# A nanobody against a putative endonuclease from Cytophagales

Our target was a putative endonuclease from Cytophagales, possibly one domain of a larger protein. The nanobody's site spanned strands, loops and helices, mixing aromatic and charged side chains.

Target sequence: MLVGLFEMTSNGNFSFLSSRLEGEIVSLFIRLFSIFKPVKQHNYFVYITTNPNKTTLYVGLTNDLPTRLDQHFENRGKFKTYAGRYFCFNLIYWERHQYIDHAIEREKEIKKWRREKKEALINAMNPEWNFLNEKVRD

Starting nanobody: EVKLVESGGGLVQPGGSLRLSCAASGFTFSLYDMGWYRQTPGKQRDLVAVISAYGSTYYGDSVKGRFTISRDNTKNTVYLQMNSLKPEDTAVYYCAAIHIQSYDYDYWGQGTQVTVSS

The two are predicted to dock like this:
Amino acid sequence: MLVGLFEMTSNGNFSFLSSRLEGEIVSLFIRLFSIFKPVKQHNYFVYITTNPNKTTLYVGLTNDLPTRLDQHFENRGKFKTYAGRYFCFNLIYWERHQYIDHAIEREKEIKKWRREKKEALINAMNPEWNFLNEKVRD
Amino acid sequence: EVKLVESGGGLVQPGGSLRLSCAASGFTFSLYDMGWYRQTPGKQRDLVAVISAYGSTYYGDSVKGRFTISRDNTKNTVYLQMNSLKPEDTAVYYCAAIHIQSYDYDYWGQGTQVTVSS
């Protein structure tokens, strides 16, 4: 059942529970959920986090950005996940997509970019590389 | 001051074509998703087409294959090419803009009438 992969947010929406559901598995579950249920307008977020020293970047996709950031923080220092292993909990960039297929393709595209190109994207919206975690909370 | 100005509407026979334009000013156009919506009296506003800041498109089921959305960031303009028009396409067409970090549409145009009849 797909419910076990999501948790309810404070505003009644669901979010992904685990950083390990990236890539193909997350894409499949999101697509199946959209097919089997009537989906009202939803927001899908492609985002970039970094470690405190701003040396490592993590690209992710979620439908509930605040909850996902809390999960990254709870996984800090754990070697089972990339974000945990490299302490990538600080949000430095995000963009919203109305349609899941667009968000998936965008995430895949950004993941392939050289660091220089990822930095250019971040700099366009957040030139100071401020940590945005509190700004995205409701 | 932000403005979205639609143009290109009018009266056309079934099977005909129209091209709508929406000229935008007052914001950084390349950071916005742009959309076309339509409304008939007494009904809710319907999605027609959306083009993201990155060029990805999405179409409502009733217009897929007949309508094409495009954008020209050098002219701050989004277009809707409408082919094979049907009487049920008759509506007021609205241009809309949403920043890539907004949750709801930030701006709406005043609309342009499209009428498809014999």

Every structure and binding effect here was predicted by computation, not measured. Each mutant was built on the current lead, the best design so far, and compared with it. Numbering ran sequentially along each chain, not by an antibody scheme.

## I98R

We began in the binder's third binding loop, CDR3, where Ile98 lay against target Arg96. Swapping it for arginine gave a predicted gain and a new lead. Arg98 hydrogen-bonded to target Gln98, which may have outweighed both the nearby positive charge of Arg96 and some contacts lost elsewhere.

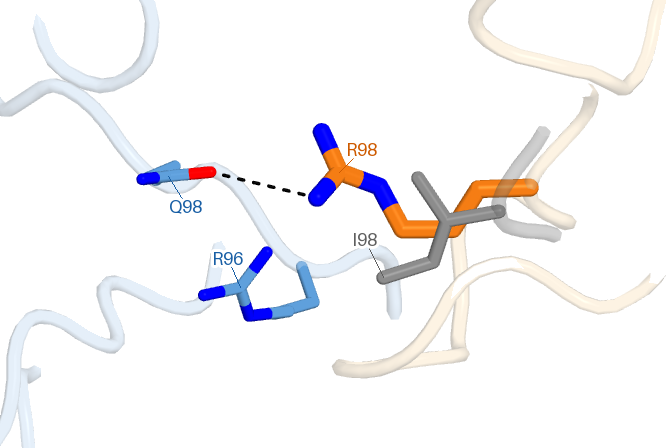
I98R beside target Arg96 and Gln98, with the old side chain gray, the new one orange and target residues blue. Throughout, dashed lines are the polar contacts of just the one model drawn; some don't hold up in repeat predictions, and the text doesn't count them.

## H99F

Next door, phenylalanine replaced binder His99, which touched target Met125. Predicted binding was essentially unchanged, so histidine stayed. The new ring met the same methionine, apparently an even trade.

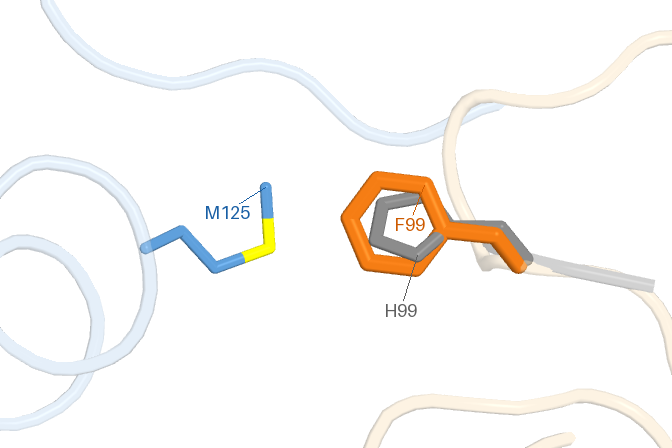
H99F beside target Met125.

## Y54V and R98K

In CDR2, binder Tyr54 hydrogen-bonded to target Tyr93 and Glu95 and rested against Glu95, His97 and Arg106. It became valine, while Arg98, the partner of target Gln98, became lysine. The predicted loss was large, and the nanobody could not be placed reliably. Losing the ring was a plausible cause, though lysine may have contributed.

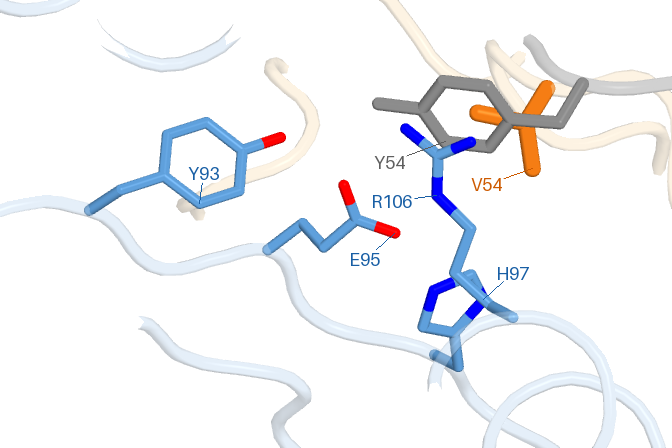
Y54V among target Tyr93, Glu95, His97 and Arg106.

## Y54N and S102Q

This mutant put asparagine in place of the same Tyr54, and glutamine in place of Ser102, which grazed target Arg96. A large predicted loss followed, with no dependable binding geometry. Asparagine, like valine, probably could not cover the ring's surface, but neither swap was tried alone.

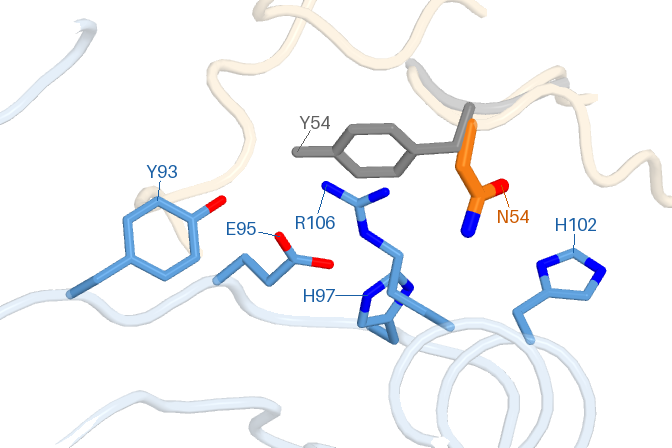
Y54N overlaid on the earlier pose, near target Tyr93, Glu95, His97 and Arg106.

## Y58L and I100N

Binder Tyr58 leaned on target Tyr99, while Ile100 touched target Glu95 and Met125 and shared a backbone hydrogen bond with Arg96. Swapping them for leucine and asparagine, respectively, brought a large predicted loss. The pose was uncertain, so weaker packing at either position was only a guess.

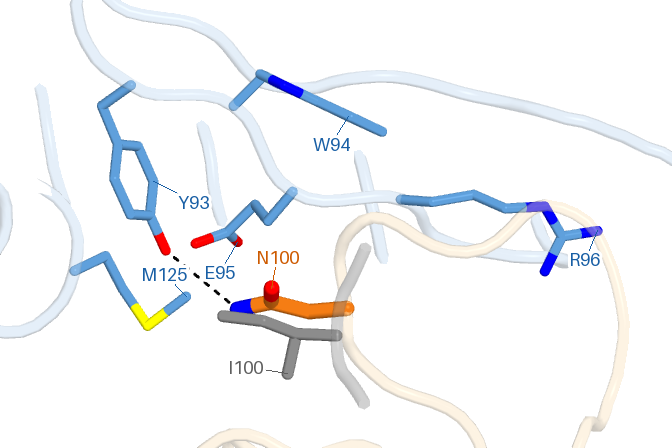
I100N near target Trp94, Glu95, Arg96 and Met125.

## L31F and Y54F

Two binder residues became phenylalanine: Leu31 in CDR1, which touched target Met125, and Tyr54, with its hydrogen bonds to target Tyr93 and Glu95. The result was a large predicted gain, and both swaps joined Arg98 in the current lead.

Phe31 reached target Ala124 as well as Met125. Phe54 gave up the hydrogen bonds but still lay against Glu95, His97 and Arg106. Broader nonpolar contact at 31 may have helped, and the hydroxyl at 54 may never have repaid the cost of leaving water. The credit belonged to the pair.

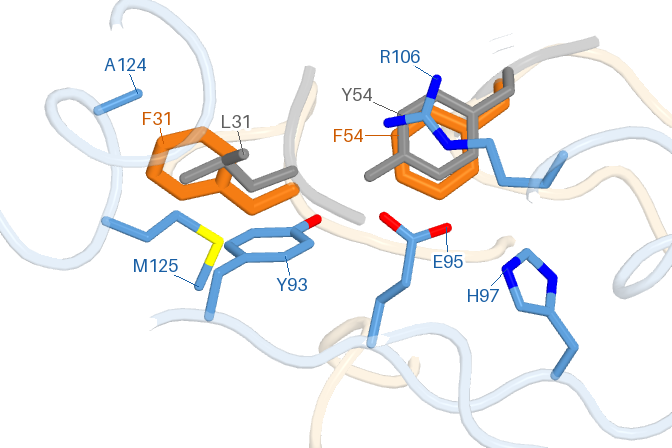
Y54F and L31F with target Tyr93, Glu95, His97, Arg106, Ala124 and Met125.

## Q101L

Binder Gln101 hydrogen-bonded to the backbone of target Trp94 and nestled against Trp94 and Met125. Leucine here, with nothing else changed, caused a large predicted loss. No trustworthy pose emerged. Leucine offered similar bulk without an amide, suggesting that the hydrogen bond helped anchor the loop.

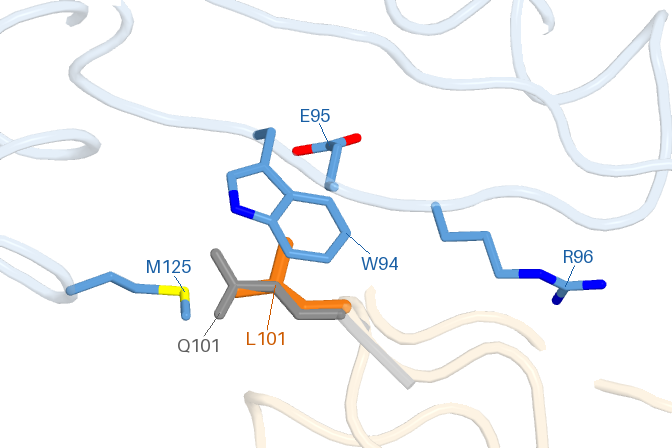
Q101L overlaid on the earlier pose, with target Trp94, Glu95, Arg96 and Met125.

## H99R and Y103E

Binder His99, by then only brushing target Met125, became arginine, and Tyr103, against target Asn43 and Phe45, became glutamate. Together they produced a large predicted loss and no clear placement. Trading a ring for a charge beside Phe45 may have been costly, although arginine could also have hurt.

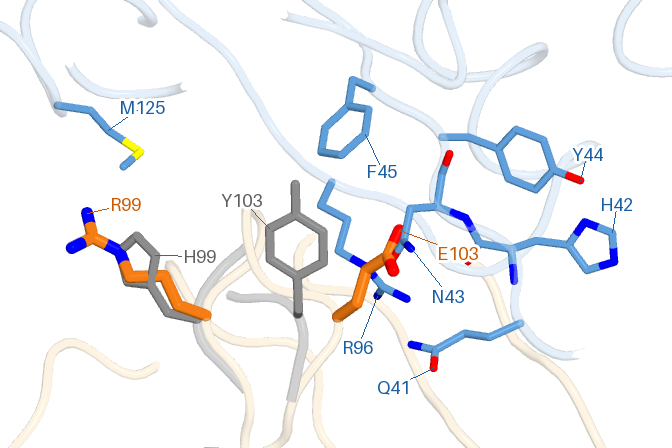
Y103E and H99R overlaid on the earlier pose, near target Asn43, Phe45, Arg96 and Met125.

## I100H and Q101L

Histidine replaced binder Ile100 and leucine replaced Gln101, the two residues bonded to the target backbone at Arg96 and Trp94. This mutant showed a large predicted loss, its pose unresolved. Q101L had done that alone, so we learned little about histidine.

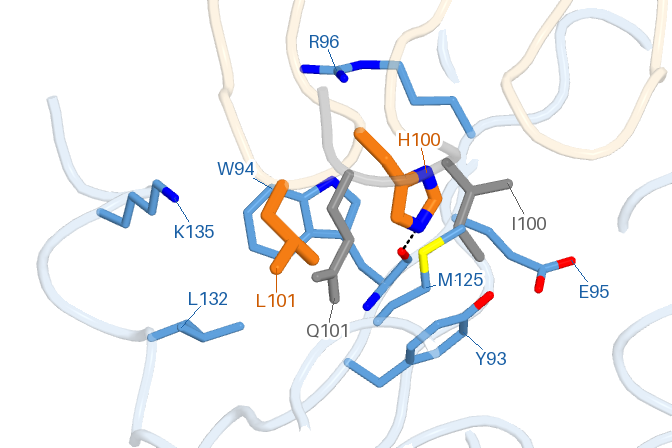
I100H and Q101L near target Trp94, Glu95, Arg96 and Met125.

## R98F

What about phenylalanine for binder Arg98, which bonded to target Gln98 but sat near the like charge of Arg96? The answer was a large predicted loss. Phe98 rested on Arg96, as isoleucine had, without the hydrogen bond, and the binder's contacts with target Ala124 and Asn43 disappeared. Arginine's polar reach seemed to suit this spot better than either nonpolar side chain.

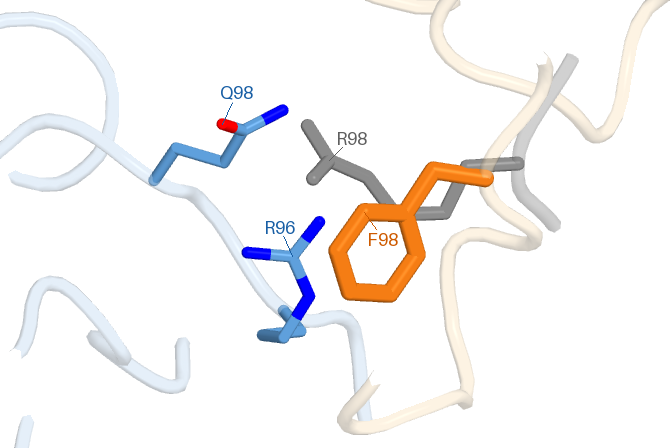
R98F beside target Arg96 and Gln98.

## S56Y and T57L

Back in CDR2, Ser56 touched target His102, and Thr57 bonded to it through the binder's backbone. They became tyrosine and leucine, respectively. A predicted gain made this mutant the current lead.

Tyr56 spread across target His97, His102, Glu105 and Arg106 and hydrogen-bonded to the Arg106 backbone. Leu57 kept the existing backbone bond. The added contacts pointed toward tyrosine, but no mutant separated the two swaps.

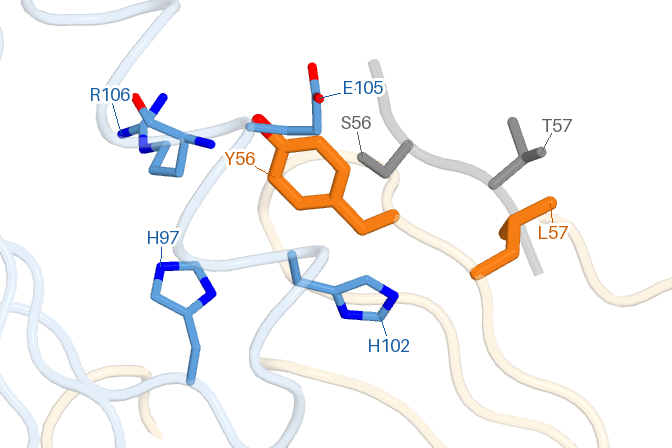
S56Y and T57L with target His97, His102, Glu105 and Arg106.

## Y58W and Y105A

Binder Tyr58, against target Tyr99, became tryptophan, and Tyr105, with no lasting target contact, became alanine. We saw a large predicted loss. Trp58 still met Tyr99, while binder Tyr103 traded target Phe45 for Arg96. Those modest shifts did not explain the size of the loss.

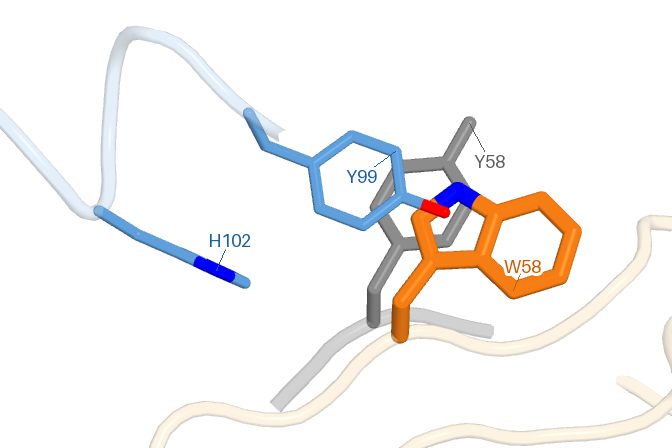
Y58W near target Tyr99 and His102.

## Q101L and Y103I

Here leucine replaced binder Gln101 at target Trp94, and isoleucine replaced Tyr103 at target Asn43 and Phe45. The predicted loss was large and the geometry unreliable. The missing amide could have sufficed, masking any effect of isoleucine.

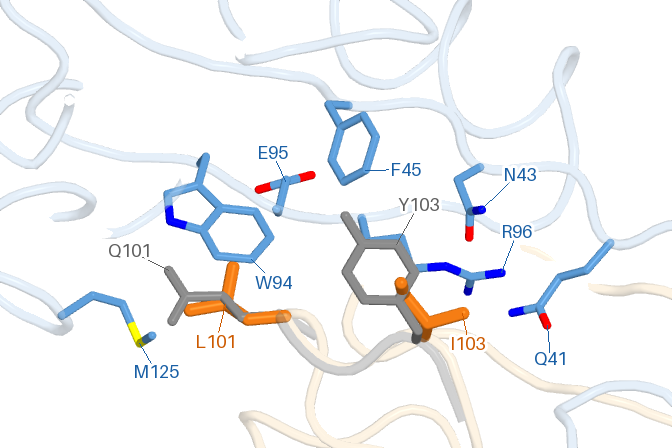
Y103I and Q101L overlaid on the earlier pose, near target Asn43, Phe45, Trp94 and Met125.

## F31Y and Q101L

This mutant added a hydroxyl to binder Phe31, beside target Ala124 and Met125, and swapped Gln101, the partner of target Trp94, for leucine. It suffered a large predicted loss without a convincing pose. With Q101L present, tyrosine at 31 could not be judged.

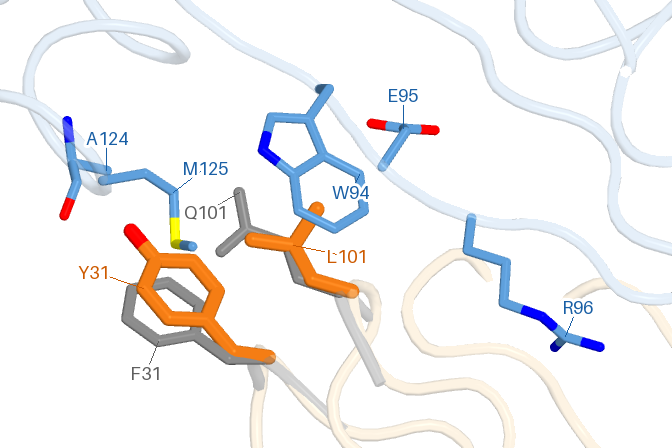
Q101L and F31Y overlaid on the earlier pose, near target Trp94, Ala124 and Met125.

## F54Y and Q101N

Binder Phe54, against target Glu95, His97 and Arg106, returned to tyrosine, while Gln101, bonded to target Trp94, shortened to asparagine. A large predicted loss resulted, leaving the interface undefined. Earlier leads had held a pose with Tyr54, so suspicion fell on an amide perhaps too short to reach Trp94.

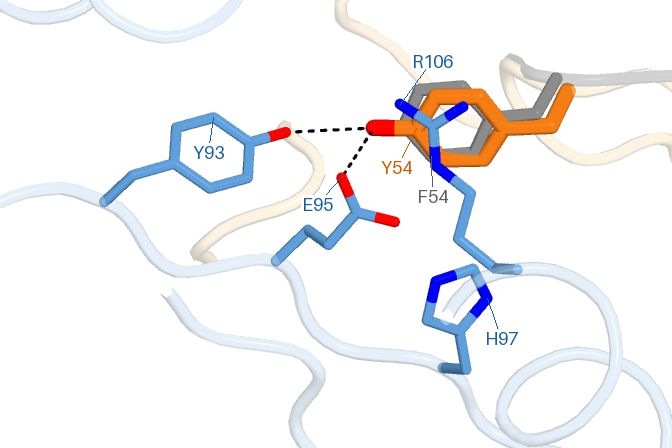
F54Y among target Tyr93, Glu95, His97 and Arg106.

## F54Y and D104E

The same swap at Phe54 came with glutamate for binder Asp104, which had no consistent target partner. This gave a predicted loss, though not a large one. Tyr54 regained its hydrogen bonds to target Tyr93 and Glu95, and Glu104 just grazed target Gln41. That fitted the idea of a hydroxyl costly to bury, without ruling out harm from glutamate.

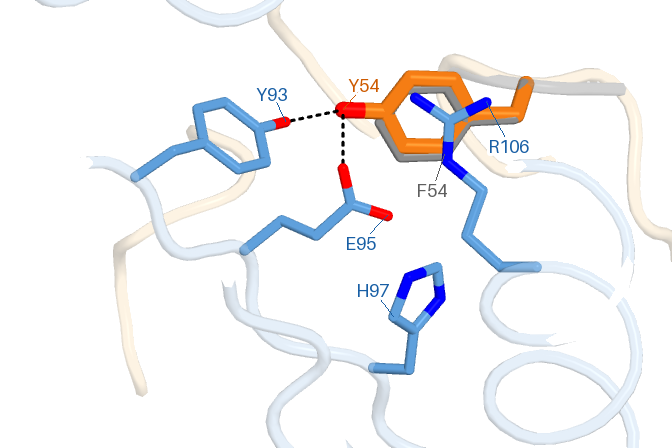
F54Y beside target Tyr93, Glu95, His97 and Arg106.

## F54Y and Q101L

Tyrosine replaced binder Phe54 against target Glu95, His97 and Arg106, and leucine replaced Gln101 at target Trp94. The pair gave a large predicted loss and no settled pose, like every mutant carrying Leu101. The missing hydrogen bond to Trp94 was again the likely reason.

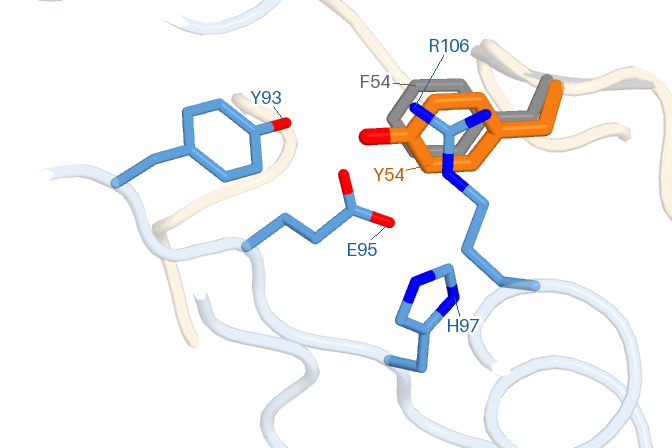
F54Y overlaid on the earlier pose, with target Tyr93, Glu95, His97 and Arg106.

## What the target wanted from a binder

The best design carried L31F, Y54F, S56Y, T57L and I98R. It showed a large predicted gain over the start, with a confidently modelled interface.

Final nanobody: EVKLVESGGGLVQPGGSLRLSCAASGFTFSFYDMGWYRQTPGKQRDLVAVISAFGYLYYGDSVKGRFTISRDNTKNTVYLQMNSLKPEDTAVYYCAARHIQSYDYDYWGQGTQVTVSS

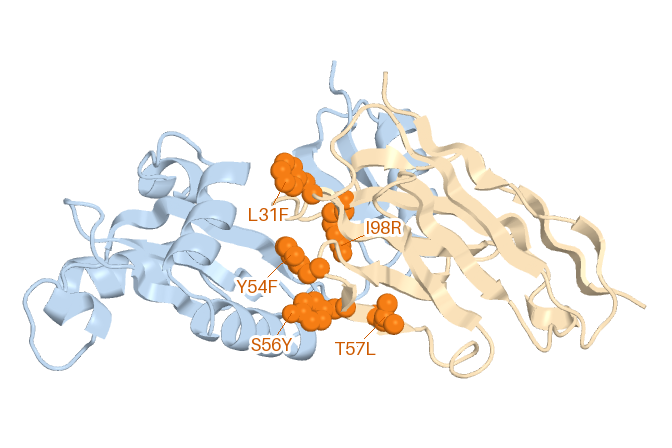
The final complex, with the target pale blue, the binder pale orange and side chains differing from the start as orange spheres.

The predictions favored a CDR3 fastened to the target backbone, with binder Gln101 bonded to Trp94, and Ile100 bonded to Arg96 while resting against Glu95 and Met125. They preferred arginine at 98 to isoleucine or phenylalanine, although its bond to target Gln98 was absent from the final model, leaving the reason uncertain.

Around that center, they favored aromatic binder residues: Phe31 on target Ala124 and Met125, Phe54 and Tyr56 around His97 and Arg106, Tyr58 on Tyr99, and Tyr103 on Asn43 and Phe45. That evidence came from paired swaps and was less direct. Position 57 made its contact through the backbone, and 99 accepted histidine or phenylalanine about equally.

The clearest things to avoid were leucine at 101 and phenylalanine at 98. More tentatively, the predictions argued against shortening Gln101, making Ile100 polar, restoring the hydroxyl at 54, enlarging Tyr58, or removing the rings at 54, 58 and 103.